# Mutations in a minibinder designed against ribosomal protein uL11

The starting design is an 83-residue helical minibinder that sits against large ribosomal subunit protein uL11 mainly through its second and third helices. Structures and binding outcomes throughout are predictions, not measurements.

Target sequence: MAKKVEAYIKLQVAAGMANPSPPVGPALGQHGVNIMEFCKAFNARTESVEKGLPTPVVISVYSDRSFTFITKTPPAAVLLKKAAGVKSGSGRPNSDKVGTVTDSQIQEIAETKAADMTGADIEAMKRSIAGTARSMGLVVEG

Starting binder sequence: GLKPYEDPEEYKRYLKELMRRAKPLEGEPEGRTFYAYAKFVYEALEDPDISEAERKKYADQLYRYMIELGRKNPRLLEIFEEV

The two are predicted to dock like this:
């Protein structure tokens, strides 16, 4: 008999670096999921990913407290911070710029994100990513 | 009061007693969260690949969670104070 999904847990977890610190431990613990089992499985699955890269994960929790999970590419804001070499966005994005991204970098991010999608429109994605960059205080060049 | 991490074998006995006392509270979110995290730390203390520094870090995190969970759930707090 197929198990029923009882909950979905959506997190961002650093690739290869899952551990019980918030928000991972409390989120899993509230649903009775084995924290060590998840951390070991996630770290194994993300072994080939750049260590520390924030990785979206969706965890399906079943009625017997077992789980499965999938991983996705990082959000555009995360990839933009990495491309621009900054730690955080600006609190005043119109006046206090925190870095620069190029059209080439935005193209690469769009291509990375397209891997999660069928029928992706790269040019529309580039426009959306550029908008995200400006909203976080990055200057878009090129 | 809450016991700091000092000796691994002593801390495992402490966690085992806490988990035993908290088992009936697994029907509540705070009890379920505590039990899951305490089990993780217990398993970490038995895992030879986990360093003493990591063990202390996990135990310190558990200490902070116990403070927060005890504030939210008086029955869980009573267990923490009794053990």
């Amino acid at each position: 008999m197929a198990k029923k999904v009882e909950a979905y847990i959506k997190l961002q977890v650093a690739a290869g670096m899952a551990n019980p610190s918030p928000p991972v431990g409390p989120a899993l613990g509230q649903h009775g999921v084995n924290i060590m089992e998840f951390c070991k499985a996630f770290n194994a699955r993300t072994e080939s990913v750049e260590k520390g890269l924030p990785t979206p994960v969706v965890i399906s929790v079943y009625s017997d407290r077992s789980f499965t999970f999938i991983t996705k590419t990082p959000p555009a804001a995360v990839l933009l911070k990495k491309a621009a070499g900054v730690k955080s966005g600006s609190g005043r994005p119109n006046s206090d710029k925190v870095g620069t991204v190029t059209d080439s970098q935005i193209q690469e991010i769009a291509e990375t994100k397209a891997a999660d999608m069928t029928g992706a429109d790269i040019e529309a994605m580039k426009r959306s990513i550029a908008g995200t960059a400006r909203s976080m205080g990055l200057v878009v060049e090129g | 009061g809450l016991k700091p991490y000092e000796d691994p074998e002593e801390y495992k006995r402490y966690l085992k007693e806490l988990m035993r006392r908290a088992k009936p509270l697994e029907g509540e979110p705070e009890g379920r969260t505590f039990y899951a995290y305490a089990k993780f730390v217990y398993e970490a203390l038995e895992d030879p690949d986990i360093s003493e520094a990591e063990r202390k870090k996990y135990a310190d995190q558990l200490y902070r969670y116990m403070i927060e969970l005890g504030r939210k759930n008086p029955r869980l707090l009573e267990i923490f104070e009794e053990v």

On binder helix 2, R32 and T33 hydrogen-bond to the backbone of target Q30, while A36, Y37, F40 and E43 cover a patch formed by target P20, I35 and M36. In the following loop, D47 forms a salt bridge with target K40, and I50 touches target M36. On helix 3, Y58 and Y65 lie against target prolines. All mutations are in the binder, and each trial modifies the running best.

## 1. A36G and E43D

On helix 2, A36 rests against target I35, and E43 against target M36. The variant with both shortened is predicted to be less able to bind. No reliable pose emerges. Glycine removes a methyl group and, like aspartate, favors helices poorly, so either mutation could be responsible.

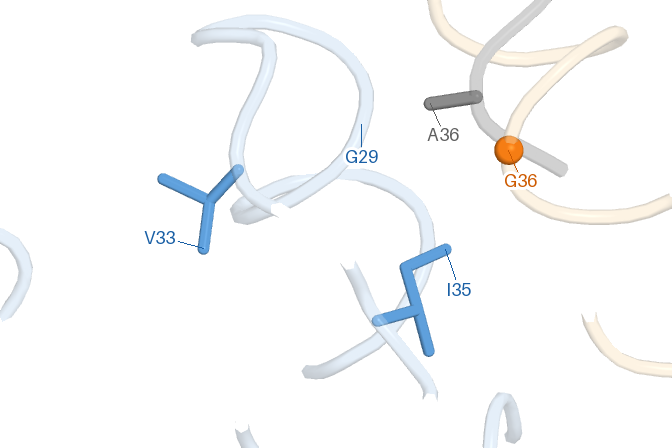
A36G beside target G29, V33 and I35, with the old side chain gray, the new one orange and target residues blue. In every panel, a dashed line is a polar contact in that particular model; a bond that most other predictions lack is treated as absent in the text.

## 2. R64Q and Y65L

On helix 3, R64 has no lasting target contact, while Y65 lies against target P22 and P26. Given these mutations, the model expects greatly diminished binding. It cannot place the binder with confidence. Aromatic rings stack well on proline, but the loss cannot be assigned to either mutation alone.

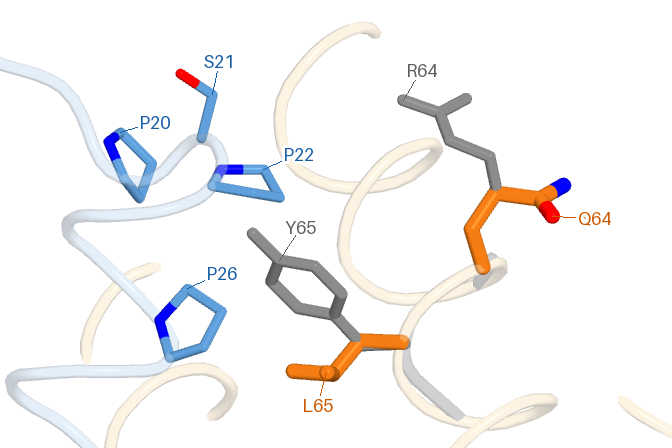
Y65L and R64Q, overlaid on the earlier pose, near target P20, S21, P22 and P26.

## 3. I50Y

I50, in the loop after helix 2, touches target M36. Predicted binding after I50Y is better than that of the running best, and the mutation is kept. Tyrosine holds the same contact, and binder Y58 now reaches target N19. The ring probably offers the flexible methionine a broader surface.

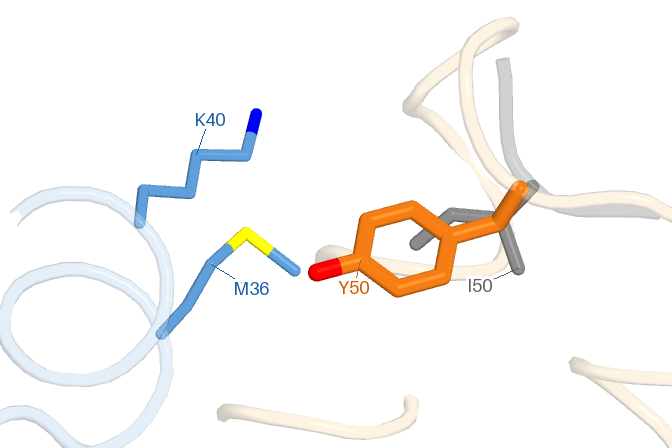
I50Y beside target M36 and K40.

## 4. Q61L

Q61, on helix 3, touches target S21 and hydrogen-bonds to it. The computed effect of Q61L on binding is favorable, so it is carried forward. Leucine gives up the hydrogen bond and settles against target P20. Covering that nonpolar ring appears to be worth more than the bond to serine.

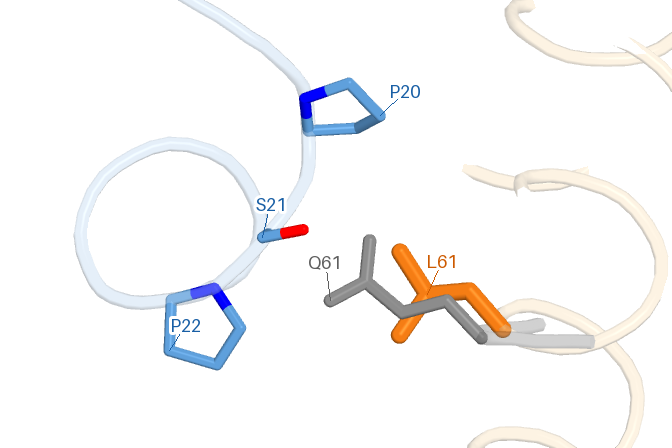
Q61L near target P20, S21 and P22.

## 5. E43A and Y58L

E43 on helix 2 contacts target M36, and Y58 on helix 3 covers target N19 and P20. Modeling suggests that, with both mutations, the binder loses much of its affinity. Its pose becomes uncertain. The smaller side chains may leave both ends of the nonpolar patch exposed, though their shares of the loss are unknown.

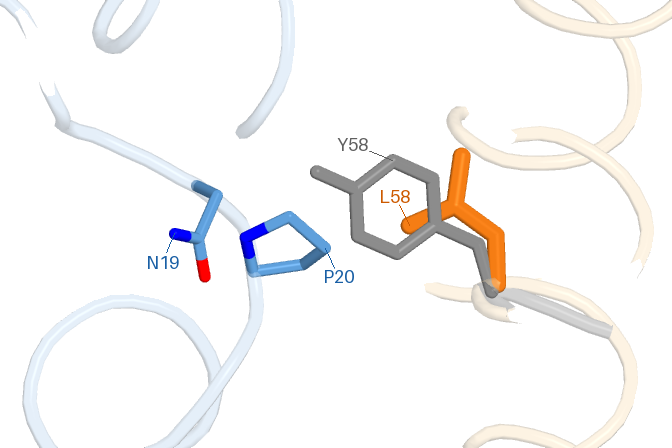
Y58L, overlaid on the earlier pose, beside target N19 and P20.

## 6. R32M and E43D

On helix 2, R32 hydrogen-bonds to the backbone of target Q30 and lies along target Q30, H31 and G32, close to the like-charged target R65. E43 touches target M36. The prediction for this pair is a probable impairment of binding. M32 keeps only the H31 and G32 contacts, while D43 still reaches M36. The lost hydrogen bond may outweigh any relief of repulsion, but E43D could also contribute.

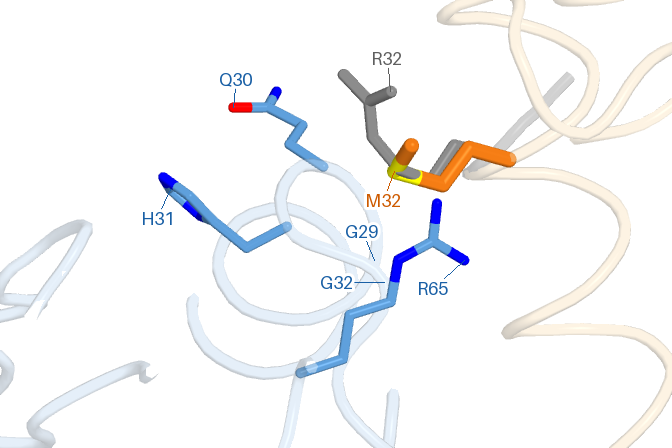
R32M near target Q30, H31, G32 and R65.

## 7. G27D and P29V

Neither G27, in the loop before helix 2, nor P29, at the start of that helix, steadily contacts the target. The double variant is predicted to be better able to bind and becomes the running best. V29 touches target Q30, while D27 remains unengaged. Binder T33 gains contact with target G29, and binder D49 forms a salt bridge with target K40. The new valine contact is a plausible cause, although aspartate could also help by reshaping the loop.

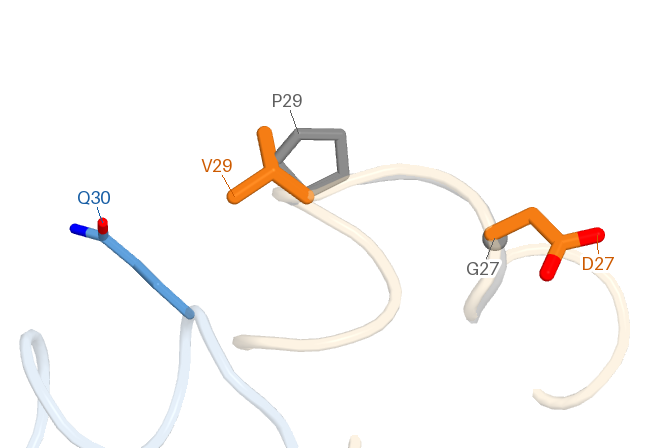
P29V and G27D, shown with target Q30.

## 8. R21L

R21, on helix 1, makes no persistent contact with the target. Given R21L, the model expects essentially unaltered binding, and the mutation is not kept. Leucine makes no contact either, which probably explains why removing the charge matters so little.

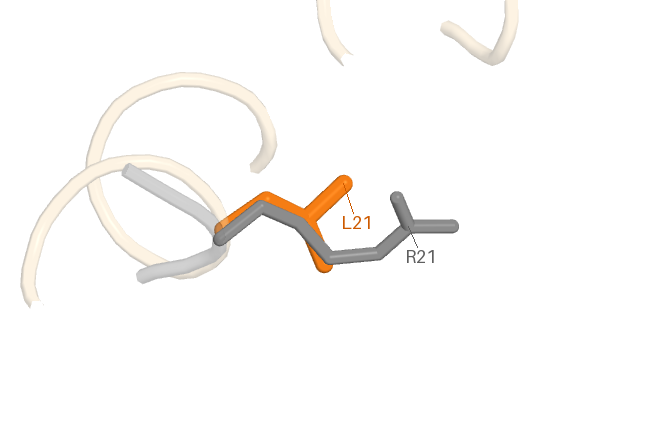
R21L, with no target residue near enough to be drawn.

## 9. Y50F and L61K

Loop residue Y50 rests on target M36, and L61 on helix 3 rests on target P20. Predicted binding after these mutations is far worse than that of the running best. F50 keeps its contact, but K61 leaves P20 and hydrogen-bonds to target S21. Binder Y37 loses contact with target I35, and the D49 salt bridge disappears. Lysine essentially reverses the exchange of trial 4, making it the likelier cause, although the missing tyrosine hydroxyl may also matter.

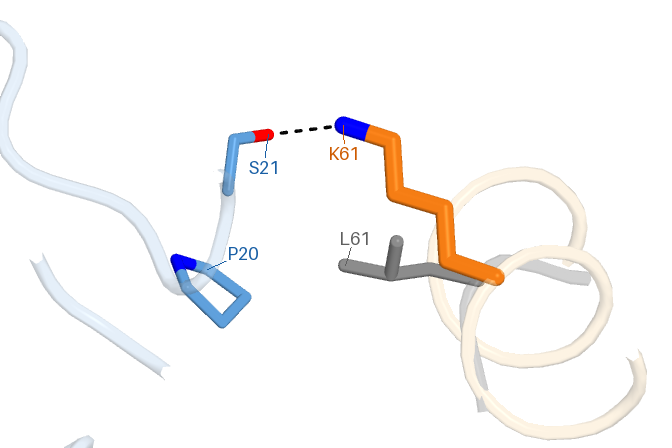
L61K beside target P20 and S21.

## 10. K39E and Y65E

K39 on helix 2 only grazes target N34, and Y65 on helix 3 now touches just target P22. The computed effect of the two glutamates on binding is favorable, and both are kept.

E39 still grazes N34, and E65 has no steady contact. Binder T33 gains hydrogen bonds to the backbone of target G29 and Q30, and binder E43 gains one to target N34. The salt bridges from binder E26 to target R65 and from binder D49 to target K40 are lost, as is the contact of binder R32 with target H31. Helix 2 may be seated better, but neither mutation can be credited alone. The ring at position 65 appears dispensable here, so its removal need not explain trial 2.

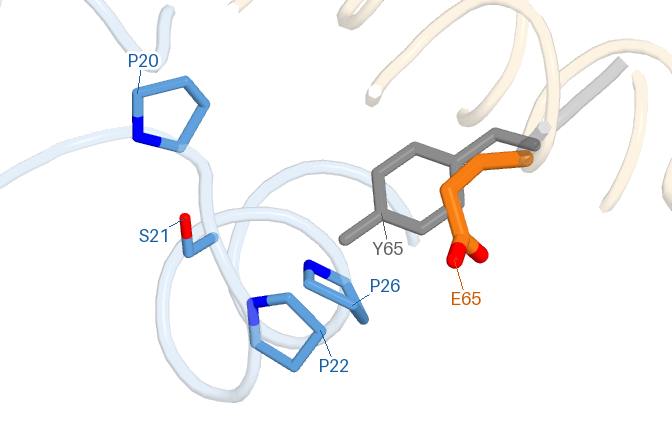
Y65E near target P20, S21, P22 and P26.

## 11. Y37S

In the running best, Y37 on helix 2 lies against target G25, P26 and I35. Modeling suggests that, upon Y37S, the binder loses much of its affinity. No dependable pose remains. Serine is small and polar, and it probably leaves a gap where the ring covered these nonpolar residues.

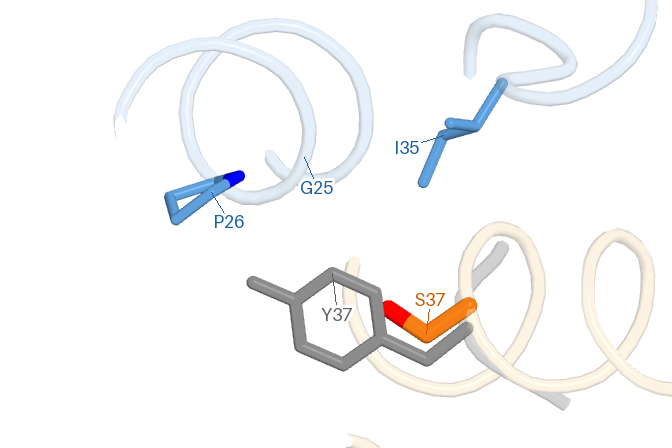
Y37S, overlaid on the earlier pose, near target G25, P26 and I35.

## 12. Y37F and Y58W

Y37 on helix 2 covers target G25, P26 and I35, and Y58 on helix 3 covers target N19 and P20. For predicted binding, this pair is a probable wash, and it is not adopted. Both new rings keep those contacts. Binder R32 and A36 gain contact with target H31 and G29, respectively, while binder T33 loses hydrogen bonds to target G29 and Q30, and binder L61 loses contact with target S21. Aromatic surface seems to matter more than either hydroxyl, unless the mutations offset each other.

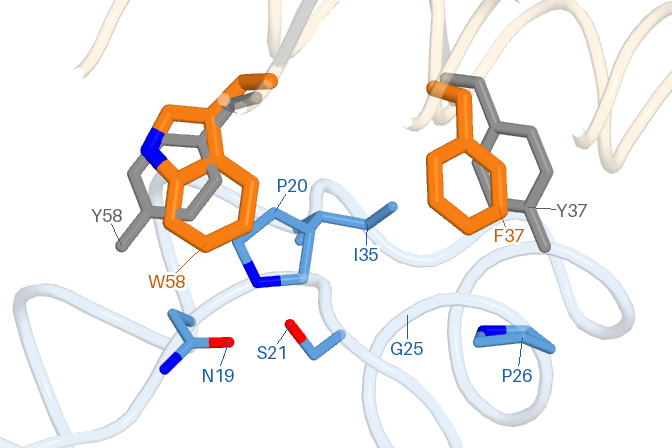
Y37F and Y58W with target N19, P20, G25, P26 and I35.

## 13. D47Q

D47, in the loop after helix 2, forms a salt bridge with target K40. The D47Q variant is predicted to be less able to bind. Glutamine makes only a hydrogen bond to K40. Binder Y37 gains contact and a backbone hydrogen bond with target P20, while binder T33 loses its hold on target G29 and Q30. Either the lost charge or the longer side chain could disturb the fit.

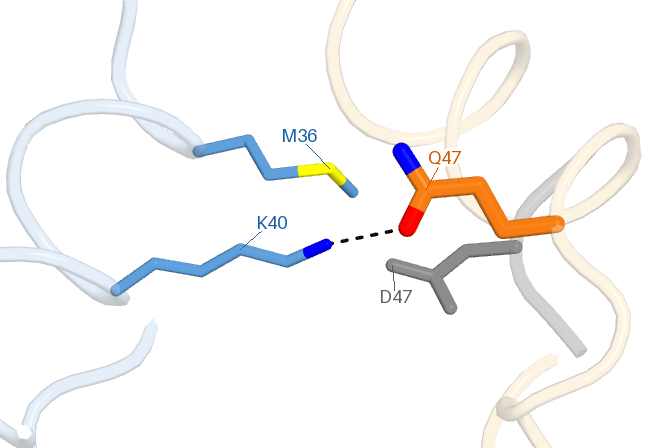
D47Q beside target M36 and K40.

## 14. A36N

A36 on helix 2 sets its methyl group against target I35. Given A36N, the model expects sharply diminished binding. Asparagine instead touches target G29 and G32 and hydrogen-bonds to the G29 backbone. Binder Y37 trades target I35 for P20, binder V29 loses target Q30, and binder T33 loses a hydrogen bond to G29. The site seems too tight for a larger, polar group, and the new bond does not compensate.

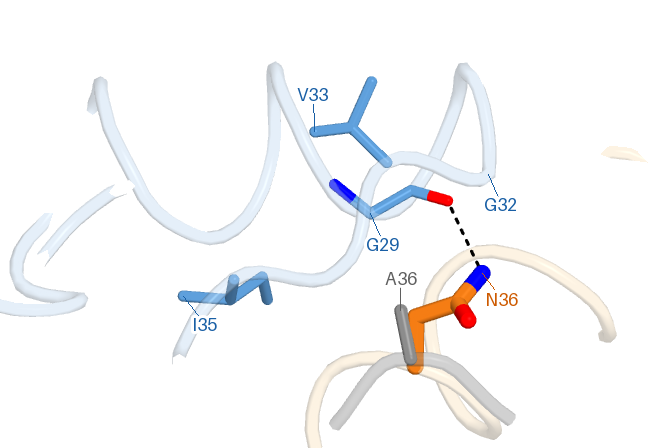
A36N among target G29, G32, V33 and I35.

## 15. E26M

E26, in the loop before helix 2, makes marginal contact with target R65. Predicted binding after E26M is worse than that of the running best. Methionine finds no steady partner, and binder Y37 and T33 rearrange as in trial 13. Even without a stable salt bridge, glutamate may offset the repulsion between target R65 and binder R32.

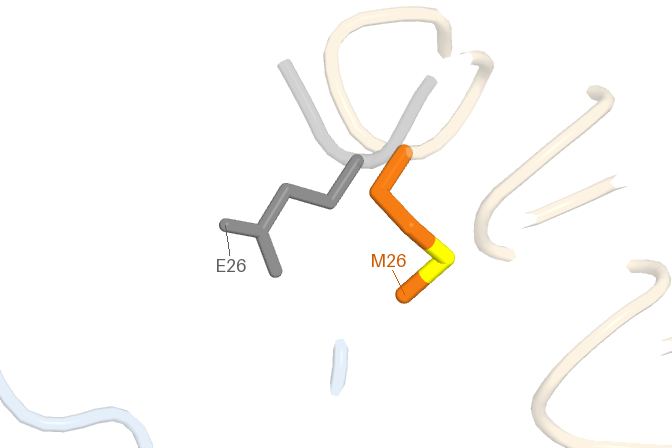
E26M, with no target residue close enough to appear.

## 16. P4R and F40Y

P4, near the binder's N-terminus, has no regular target contact, whereas F40 on helix 2 lies against target P20, I35 and M36. The computed effect of the pair on binding is strongly detrimental. R4 remains unengaged, and Y40 keeps the same neighbors, but binder R32 and T33 lose interactions with target Q30, and binder Y37 loses target P26. A hydroxyl may fit poorly in this nonpolar patch, although an indirect effect of P4R cannot be excluded.

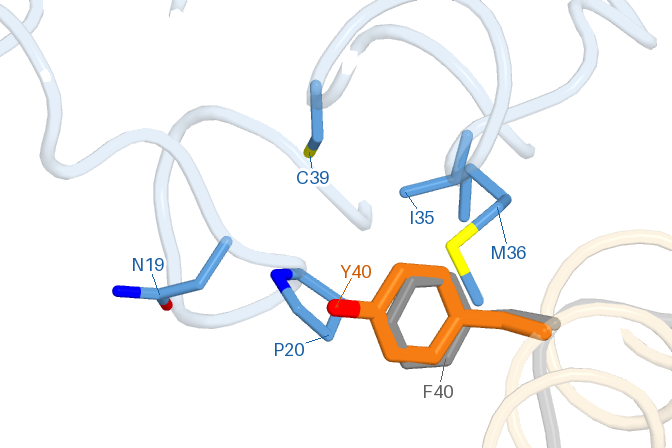
F40Y near target P20, I35, M36 and C39.

## 17. D47E

Loop residue D47 pairs with the positive charge of target K40. Modeling suggests that, upon D47E, the binder loses affinity. The salt bridge survives and binder Y37 gains contact with target P20, but binder Y58 loses target N19, binder L62 loses P20, and binder T33 loses a hydrogen bond to target G29. Glutamate and glutamine are both one carbon longer than aspartate, so length probably matters here even when charge is preserved.

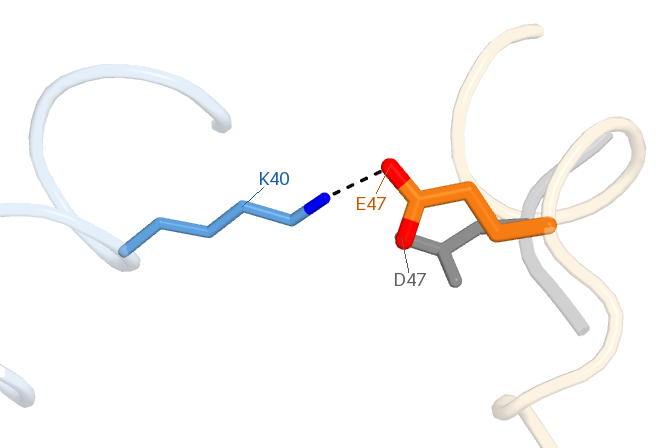
D47E beside target K40.

## 18. E26F

Loop residue E26 sits just within reach of target R65. The prediction for E26F is a probable impairment of binding. Phenylalanine touches target G32, while binder Y37 trades target I35 for P20, and binder T33 loses hydrogen bonds to target G29 and Q30. As with methionine, a nonpolar group seems a poor substitute for a negative charge near the arginine.

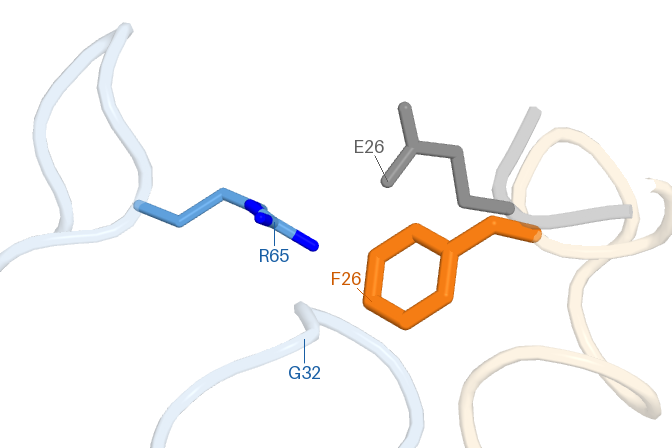
E26F near target G32 and R65.

## The final design and what the target favors

The best design overall comes from trial 10 and carries G27D, P29V, K39E, I50Y, Q61L and Y65E. It is predicted to bind far better than the starting design, with a confidently modeled interface.

Final binder sequence: GLKPYEDPEEYKRYLKELMRRAKPLEDEVEGRTFYAYAEFVYEALEDPDYSEAERKKYADLLYREMIELGRKNPRLLEIFEEV

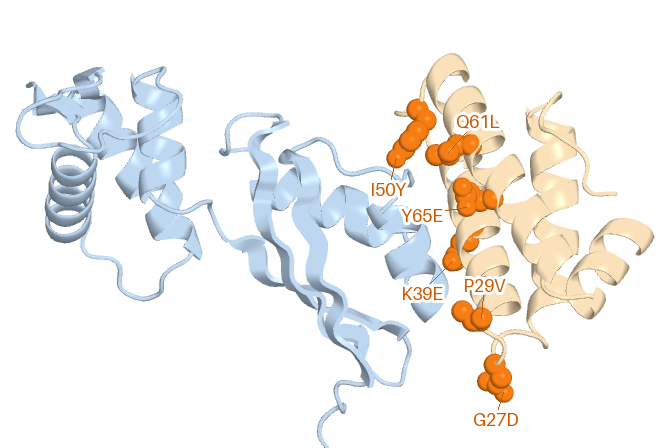
The final complex, with the target pale blue, the binder pale orange and side chains that differ from the start shown as orange spheres.

The predictions favor close, nonpolar coverage of target P20, P26, I35 and M36. On the binder, this means alanine at 36, aromatic rings at 37, 50 and 58, phenylalanine at 40, and leucine at 61 alongside L62. The evidence is most direct at 36, 37, 50 and 61, which were each mutated alone.

Around this patch, the favored design uses V29, R32 and T33 to engage target G29 and Q30, with the latter two bonding to the backbone, and E43 to bridge target N34 and M36. It also keeps a short aspartate at 47 for target K40 and a glutamate at 26 near target R65.

The predictions disfavor a larger polar residue at 36, a small one at 37, a longer side chain at 47 and nonpolar replacements at 26. Paired mutations also advise caution over lysine at 61, tyrosine at 40 and shortening 43 or 58. Above all, they argue against giving up nonpolar contact in the central patch for a single hydrogen bond.